The target is a predicted DNA binding protein from Halogeometricum borinquense.

Target sequence: MLEYTFRIRHEGCWTENLNDRFPDISAAIIYSYRLLGISITMIEATNVSDADAFVEWLNDHEVMTVAQLVSYDADRETAFVSLAGDYETDTEPVLNVLLRNRCFPTVPATVTGGREHWSVIASDHEQVSRTHEELQKIGHVEVDSLRTPELDRLLTGLSEVKQGCPRSLAAPA

Starting binder: NDPDDVLYLYIKVGDLRVAIILFDGEAYVFKRSDEEDYSDELKAVIEIAEAVRDNLFPDDPIIRRLFNSAIEKLRQ

Computed backbone of the complex, before any changes:
Amino acid sequence: MLEYTFRIRHEGCWTENLNDRFPDISAAIIYSYRLLGISITMIEATNVSDADAFVEWLNDHEVMTVAQLVSYDADRETAFVSLAGDYETDTEPVLNVLLRNRCFPTVPATVTGGREHWSVIASDHEQVSRTHEELQKIGHVEVDSLRTPELDRLLTGLSEVKQGCPRSLAAPA
Amino acid sequence: NDPDDVLYLYIKVGDLRVAIILFDGEAYVFKRSDEEDYSDELKAVIEIAEAVRDNLFPDDPIIRRLFNSAIEKLRQ
Repeated sequence: MLEYTFRIRHEGCWTENLNDRFPDISAAIIYSYRLLGISITMIEATNVSDADAFVEWLNDHEVMTVAQLVSYDADRETAFVSLAGDYETDTEPVLNVLLRNRCFPTVPATVTGGREHWSVIASDHEQVSRTHEELQKIGHVEVDSLRTPELDRLLTGLSEVKQGCPRSLAAPA
Repeated sequence: NDPDDVLYLYIKVGDLRVAIILFDGEAYVFKRSDEEDYSDELKAVIEIAEAVRDNLFPDDPIIRRLFNSAIEKLRQ
């Protein structure tokens, strides 16, 4: 069992250029789903002094179908923004690369410094190496750490990760 | 369904931090807490997960079943 922590400059993603335009904005991915051709991501962005400019910038991005301001707390400079996008074939979500290789993000990914910061749990070193190679096809990857996780803080899910096999999809029709 | 289908949901209540991942027809749940007693926080997390299931996926029996599997795993 390994914890793989890395930063990626995700080529073609809005995360690549965020801090060129808004040096102080930091974002966390608090939920994301891709289901039945719909891709939705909710971010919590901090240090957002101008929510309208931020949302307009997101909406101007080539991969963005629409960005919608869900809520804004001006006193905390915190914005919740819903992102709807159709990833083109040359821009693949990091989350999809991770999950097809059985690498599980247990905490929100964060966006700062033109990088996505990810921390994932993987079963072994071979799985990490394969995932790292696939990530390099979609961006520039820098490894921050590869270590045994603090298992006494991770209360559930460890046996499923260690096996590396999903349970049967008993999806009754 | 589509092999690219994924759901990631992070819920934090107090010191309890939960990641729910629906992928490849399985539900994966990770709980973390710095406190030994988080029973009230866990109840709140479950209520949030149920609200997300019902508000985002009211008409999808497959996704709803995966959410229910995640909720049962949270109770373990």

All structures and outcomes here are computed predictions, with nothing measured in a lab.

The first trial makes F23V in the starting binder, the initial parent. This mutation weakens predicted affinity for the target. Phe23, on the binder's second strand, lies against the target's Leu99 and Arg100. Valine reaches only Leu99, and as the binder shifts, its Val6 and Ile21 lose packing too. A short side chain probably cannot span this patch. The parent stays.

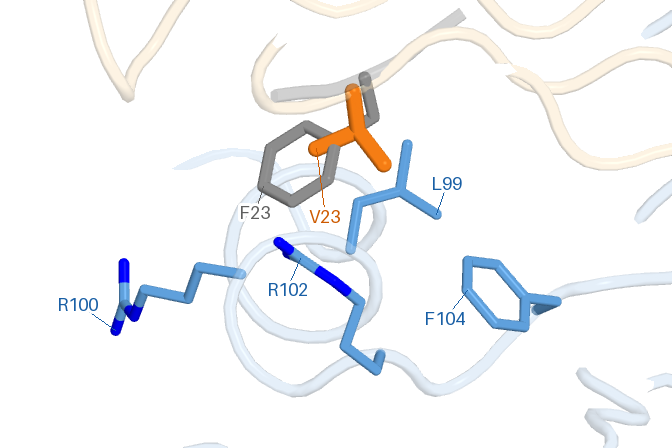
F23V near the target's Leu99, Arg100, Arg102 and Phe104, with the old side chain gray, the new one orange and target residues blue. These views use one predicted model apiece and draw its polar contacts as dashes; the description keeps to bonds found in a majority of the models.

Trial 2 combines V6A, Y28G, F30W and R65H. This variant should bind far less tightly than the parent, and is dropped. In the parent, the binder's first-strand Val6 meets the target's Leu95 and Leu99, its third-strand Tyr28 and Phe30 cover the target's Phe104, and its helical Arg65 touches the target's Pro172. The variant has no reliable placement, so its contacts cannot be read. Lost hydrophobic surface or crowding by tryptophan could contribute, but no single mutation can be blamed.

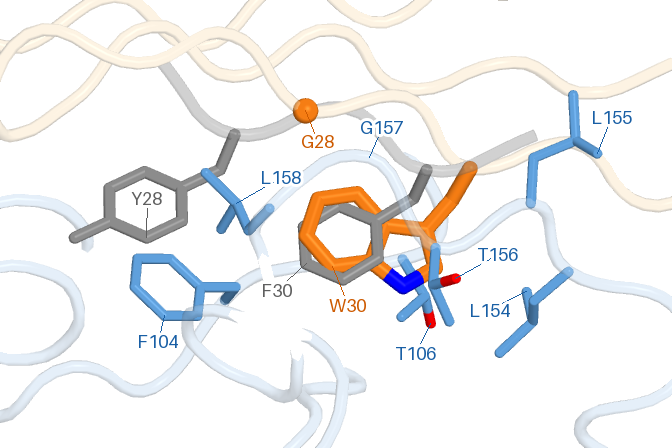
F30W and Y28G with target residues including Phe104, Thr106 and Leu154.

Under F57M, in trial 3, the interface is expected to be neither stronger nor weaker. Phe57, in a binder loop, rests on the target's Tyr33 and Leu35, whereas methionine only grazes the target's Tyr31. The binder settles differently, bringing its Leu7 and Val52 against that tyrosine, which may offset the loss. The parent keeps Phe57.

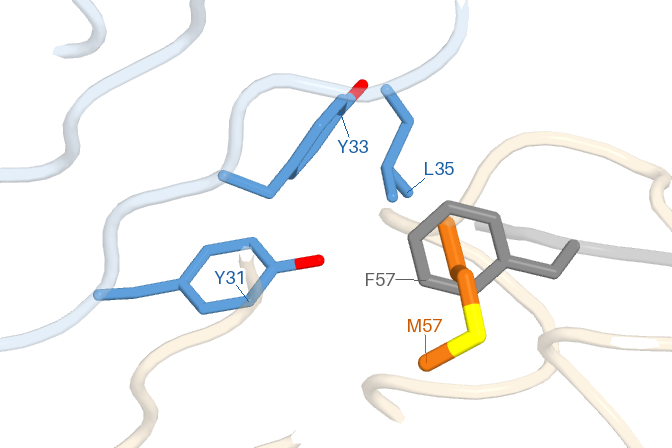
F57M beside the target's Tyr31, Tyr33 and Leu35.

Trial 4 tests V6Y, which improves predicted affinity. Like valine, the binder's Tyr6 forms a backbone hydrogen bond with the target's Arg34, pairing the two proteins' strands, and touches the target's helical Leu95 and Leu99. It also packs against the target's Ser32, Tyr33 and Arg34 and hydrogen bonds to Ser32. The larger ring plausibly fills space between strand and helix that valine leaves open. This variant becomes the parent.

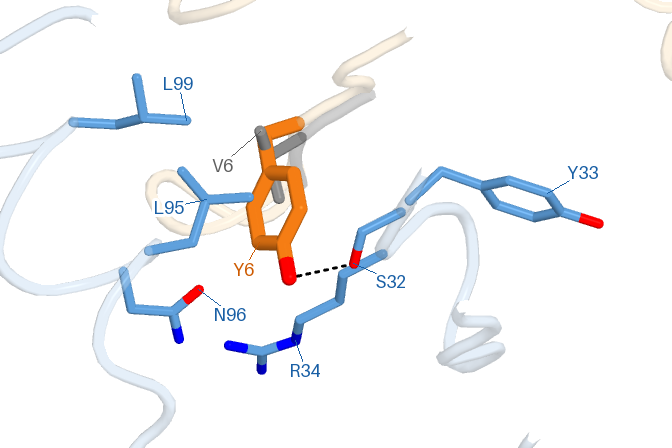
V6Y among the target's Ser32, Tyr33, Arg34, Leu95 and Leu99.

The E26G variant of trial 5 should bind far less tightly than the new parent. Glu26, on the binder's third strand, hydrogen bonds to the target's Ser159, while glycine merely brushes the target's Val161. That change alone hardly explains so large a drop. Glycine is flexible and a poor strand former, so it may also loosen the binder's sheet. Glu26 stays.

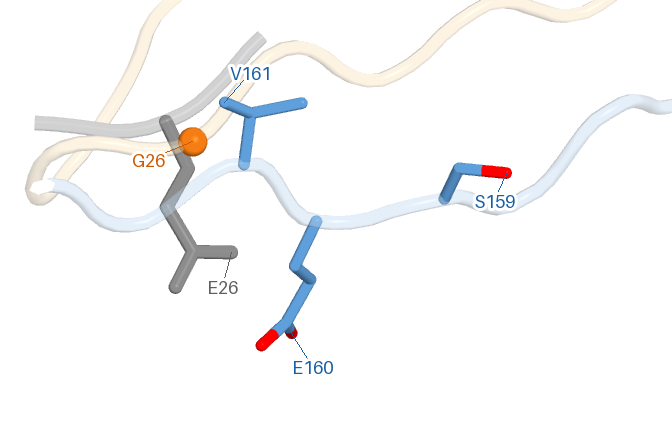
E26G near the target's Ser159, Glu160 and Val161.

With Y10R, in trial 6, the modelled interface becomes much weaker. Tyr10, on the binder's first strand, lies on the target's Val107 and Pro108. Arginine preserves the backbone pairing with the target's Ile30 and the contact with Pro108, but loses Val107. The binder also shifts, breaking a salt bridge from its Asp34 to the target's Arg153. A flat ring probably suits this nonpolar patch better than a flexible, charged chain. The mutation is discarded.

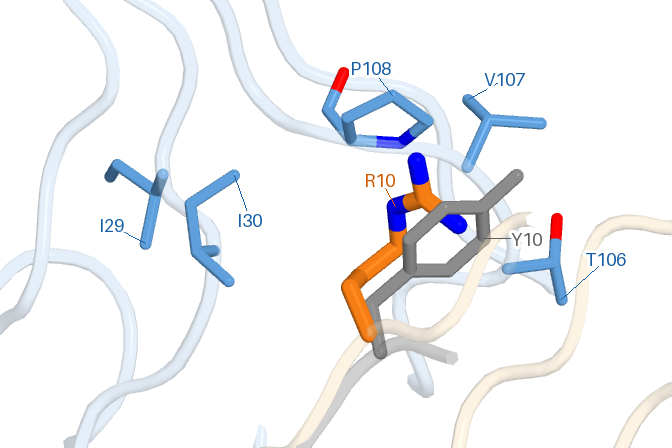
Y10R with the target's Ile30, Val107 and Pro108.

Trial 7 brings together D4A, Y6I, Y10F and F30L. The set sharply lowers predicted affinity and is not kept. In the parent, the binder's loop residue Asp4 makes only glancing contact, Tyr6 and Tyr10 hold the pairing strand against the target, and Phe30 lies on the target's Phe104 and Thr106. The variant's position on the target is too uncertain to interpret. Removing the rings at binder positions 6 and 30 may matter, but the individual effects cannot be separated.

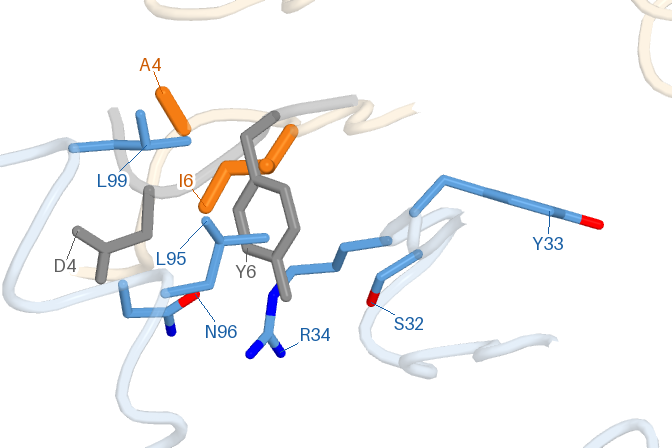
Y6I and D4A near the target's Ser32, Arg34, Leu95, Asn96 and Leu99.

Trial 8 combines D5E, F23Y, E36D and L56Q. This variant should bind more tightly than the parent. The binder's loop residue Glu5 keeps aspartate's packing on the target's Arg34 and Leu35 and adds a hydrogen bond to the backbone of the target's Leu36. The binder's Tyr23 covers the target's Leu99, Arg100 and Arg102, as phenylalanine does, while binder loop position 36 has no consistent contact in either form.

On the binder's first helix, Leu56 scarcely reaches the target's Tyr33, but Gln56 packs against the target's Tyr31 and hydrogen bonds to it. An amide can partner a tyrosine in a way leucine cannot. The new polar contacts may explain the gain, although no mutation is isolated and the shifted binder loses other hydrogen bonds, including that of its Tyr6 to the target's Ser32. All four mutations pass into the new parent.

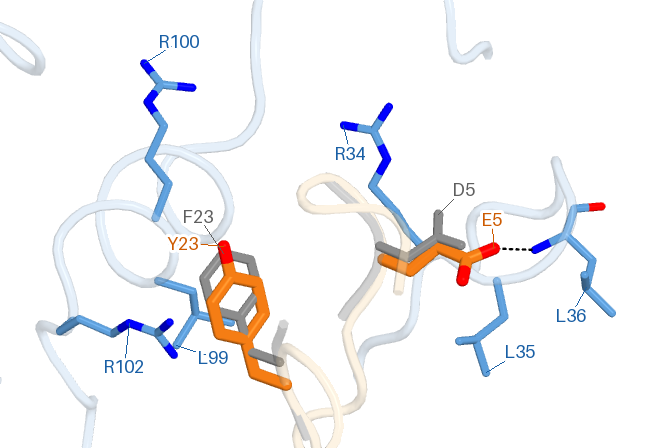
D5E and F23Y with the target's Arg34, Leu35, Leu36, Leu99, Arg100 and Arg102.

Under L7A, in trial 9, the interface is predicted to weaken. Leu7, on the binder's first strand, spans the target's Tyr31 and Tyr33, but alanine touches only Tyr33. The binder moves, and its Gln56 loses the hydrogen bond to the target's Tyr31. Leucine's bulk seems to help seat the binder against these rings, and the parent retains it.

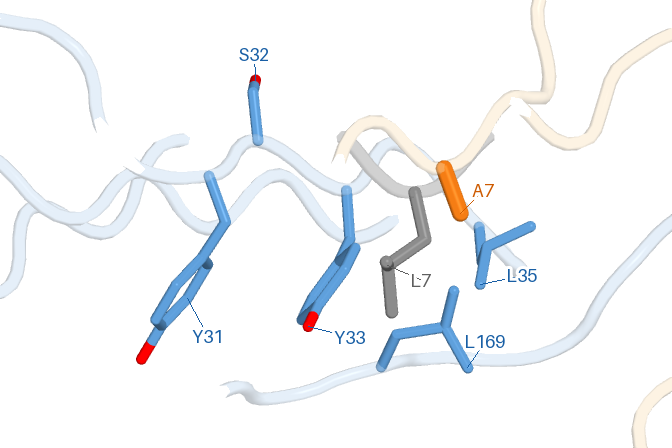
L7A beside the target's Tyr31 and Tyr33.

Trial 10 makes E5D, Y8W, V45A and I63M. Together they reduce predicted affinity. On the binder's first strand, Trp8 touches more of the target than tyrosine does, adding Ile29, Tyr31 and Pro108, and its hydrogen bond goes to the backbone of the target's Pro105 instead of Val107. The binder's Asp5 keeps glutamate's contacts, Met63 in its second helix still meets the target's Leu35, and position 45 in its first helix stays clear of the target. The contacts give no clear cause, and show that touching more residues need not improve a design. None of these mutations is kept.

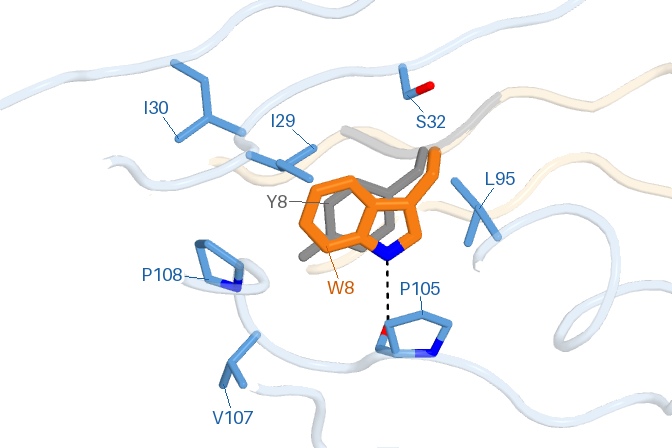
Y8W with target residues including Ile29, Ile30, Pro105, Val107 and Pro108.

The K31Q variant of trial 11 should bind about as well as the parent. Lys31, on the binder's third strand, leans on the target's Leu155. After a shift, glutamine instead makes a backbone hydrogen bond with the target's Asp152. Backbone bonding needs no particular side chain, and the lysine contact appears replaceable. The parent is unchanged.

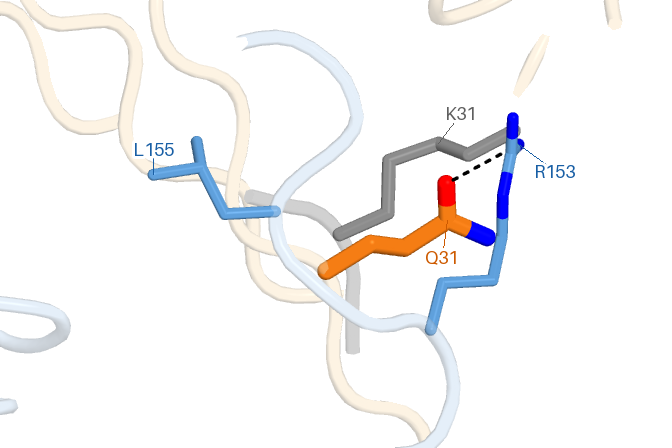
K31Q near the target's Arg153 and Leu155.

With I21T, in trial 12, the computed interface is about as strong as before. Ile21, on the binder's second strand, contacts the target's Leu99, Phe104 and Pro105, and threonine gives up only Pro105. Its similar branched shape may preserve enough packing, perhaps helped by a backbone hydrogen bond gained between the binder's Val29 and the target's Gly157. Ile21 stays.

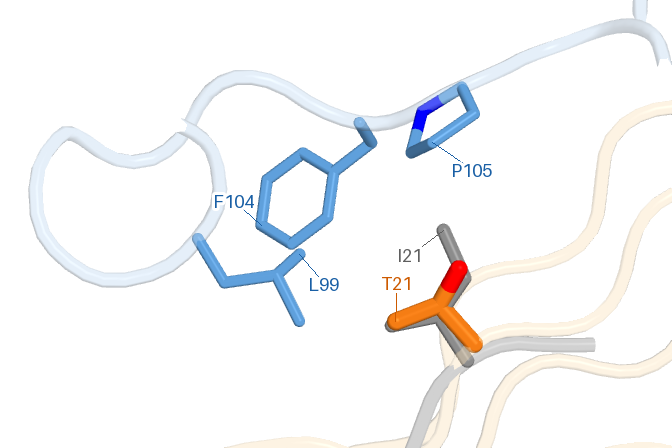
I21T against the target's Leu99, Phe104 and Pro105.

Trial 13 tests Y23E, which greatly weakens predicted affinity. The binder's Tyr23 covers the target's Leu99, Arg100 and Arg102, while glutamate reaches only Leu99, and the shifted binder loses hydrogen bonds from its Asp4 and Gln56. A negative charge looks attractive beside arginines, yet no salt bridge forms. Together with F23V, this suggests that the site needs a broad ring to pack against leucine and the arginine side chains. The mutation is dropped.

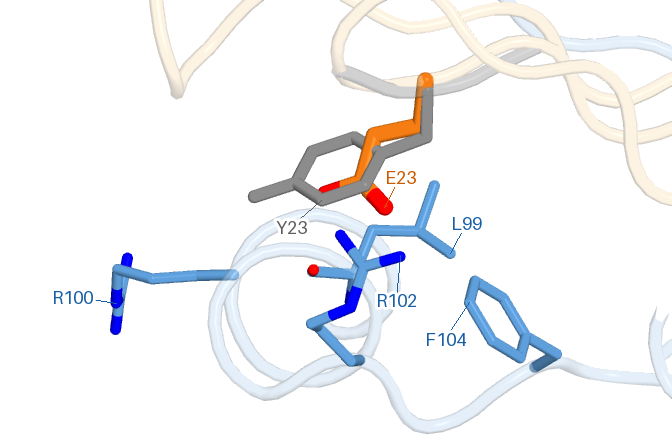
Y23E near the target's Leu99, Arg100, Arg102 and Phe104, with the old binder laid onto the new pose.

The D24A variant of trial 14 should bind about as tightly as the parent. Asp24, in a binder loop, forms a salt bridge with the target's Arg102, which alanine hardly contacts. The bridge may be worth little because pairing charges also costs them favorable contact with water. The parent keeps Asp24.

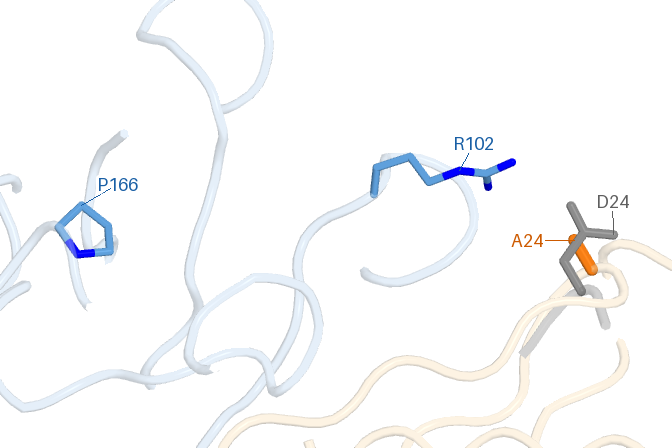
D24A near the target's Arg102 and Pro166.

Under R32S, in trial 15, the interface is expected to become neither stronger nor weaker. Arg32, on the binder's third strand, only skims the target's Arg153, and serine is similarly marginal beside the target's Asp152 and Arg153. There seems to be little interaction to lose, and the parent stands.

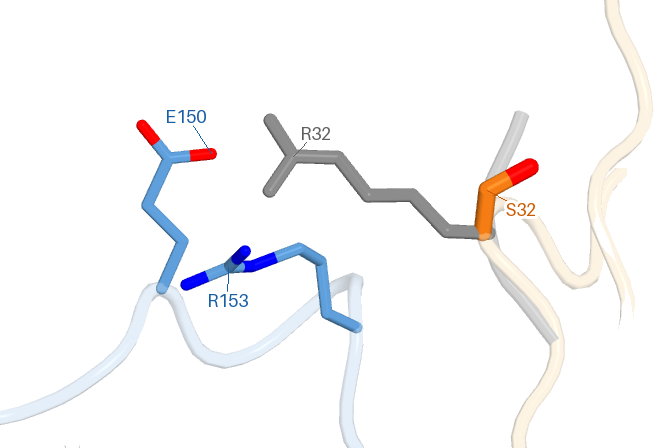
R32S near the target's Glu150 and Arg153.

Trial 16 makes D24F, which leaves predicted affinity essentially as it is. The binder's loop again loses its salt bridge to the target's Arg102, and the ring finds only slight contact with that residue. Since alanine is tolerated too, neither charge nor size appears important here. The mutation is not carried forward.

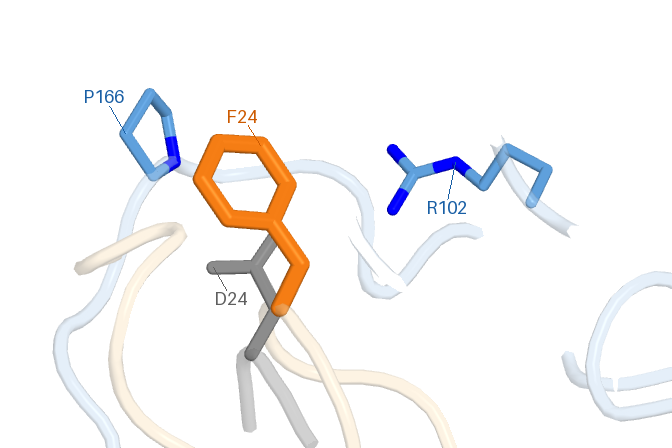
D24F near the target's Arg102 and Pro166.

The Y38L variant of trial 17 should bind as well as the parent. Neither side chain at this binder loop position makes lasting contact with the target, which probably explains the tolerance despite a shift in the binder's placement. Tyr38 stays.

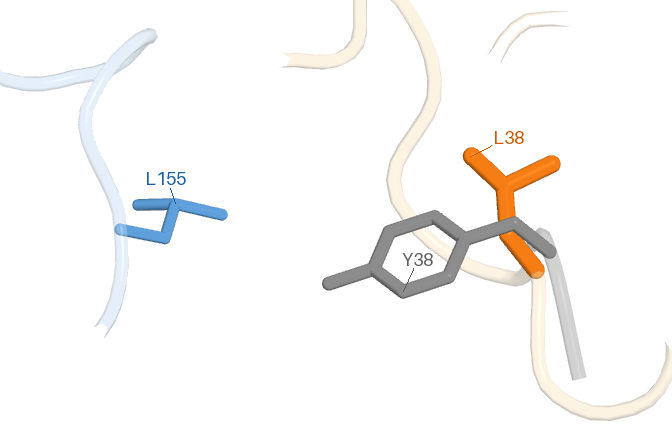
Y38L with the target's Leu155.

The best design overall comes from trial 8 and carries D5E, V6Y, F23Y, E36D and L56Q. It is predicted to bind far more tightly than the starting binder, with a confidently modelled interface.

Final binder: NDPDEYLYLYIKVGDLRVAIILYDGEAYVFKRSDEDDYSDELKAVIEIAEAVRDNQFPDDPIIRRLFNSAIEKLRQ

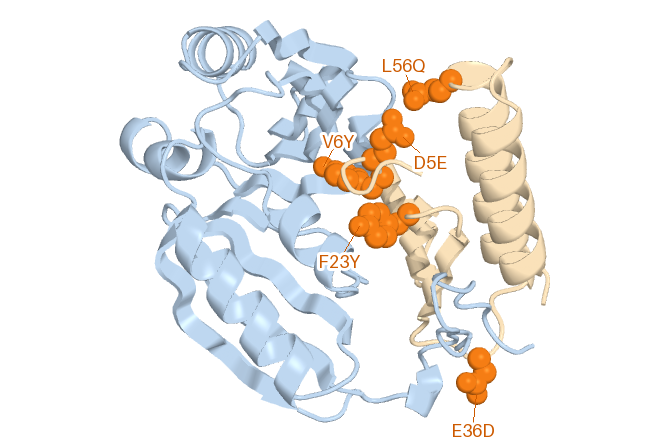
The whole final complex, with the target pale blue, the binder pale orange and side chains that differ from the start as orange spheres.

The predictions favor a binder whose first strand pairs, through positions 6, 8 and 10, with the backbone of the target's Arg34, Ser32 and Ile30. Along that binder strand they favor tyrosine at 6, reaching the target's Leu95 and Leu99; a sizeable hydrophobic residue at 7, across the target's Tyr31 and Tyr33; and tyrosine at 10, on the target's Val107 and Pro108. Binder position 23 prefers an aromatic ring over the target's Leu99, Arg100 and Arg102. The binder's Glu5 and Gln56 supply hydrogen bonds, and its Tyr8, Tyr28 and Phe30 add aromatic packing, though their support comes only from combined mutations.

The predictions argue against shrinking binder positions 7 or 23, putting arginine at 10 or glutamate at 23, and introducing glycine at 26. Positions 21, 24, 31, 32, 38 and 57 tolerate the substitutions tried. Overall, the modelled target rewards paired strands flanked by well-fitting hydrophobic and aromatic side chains more than charge matching at the edge of the interface.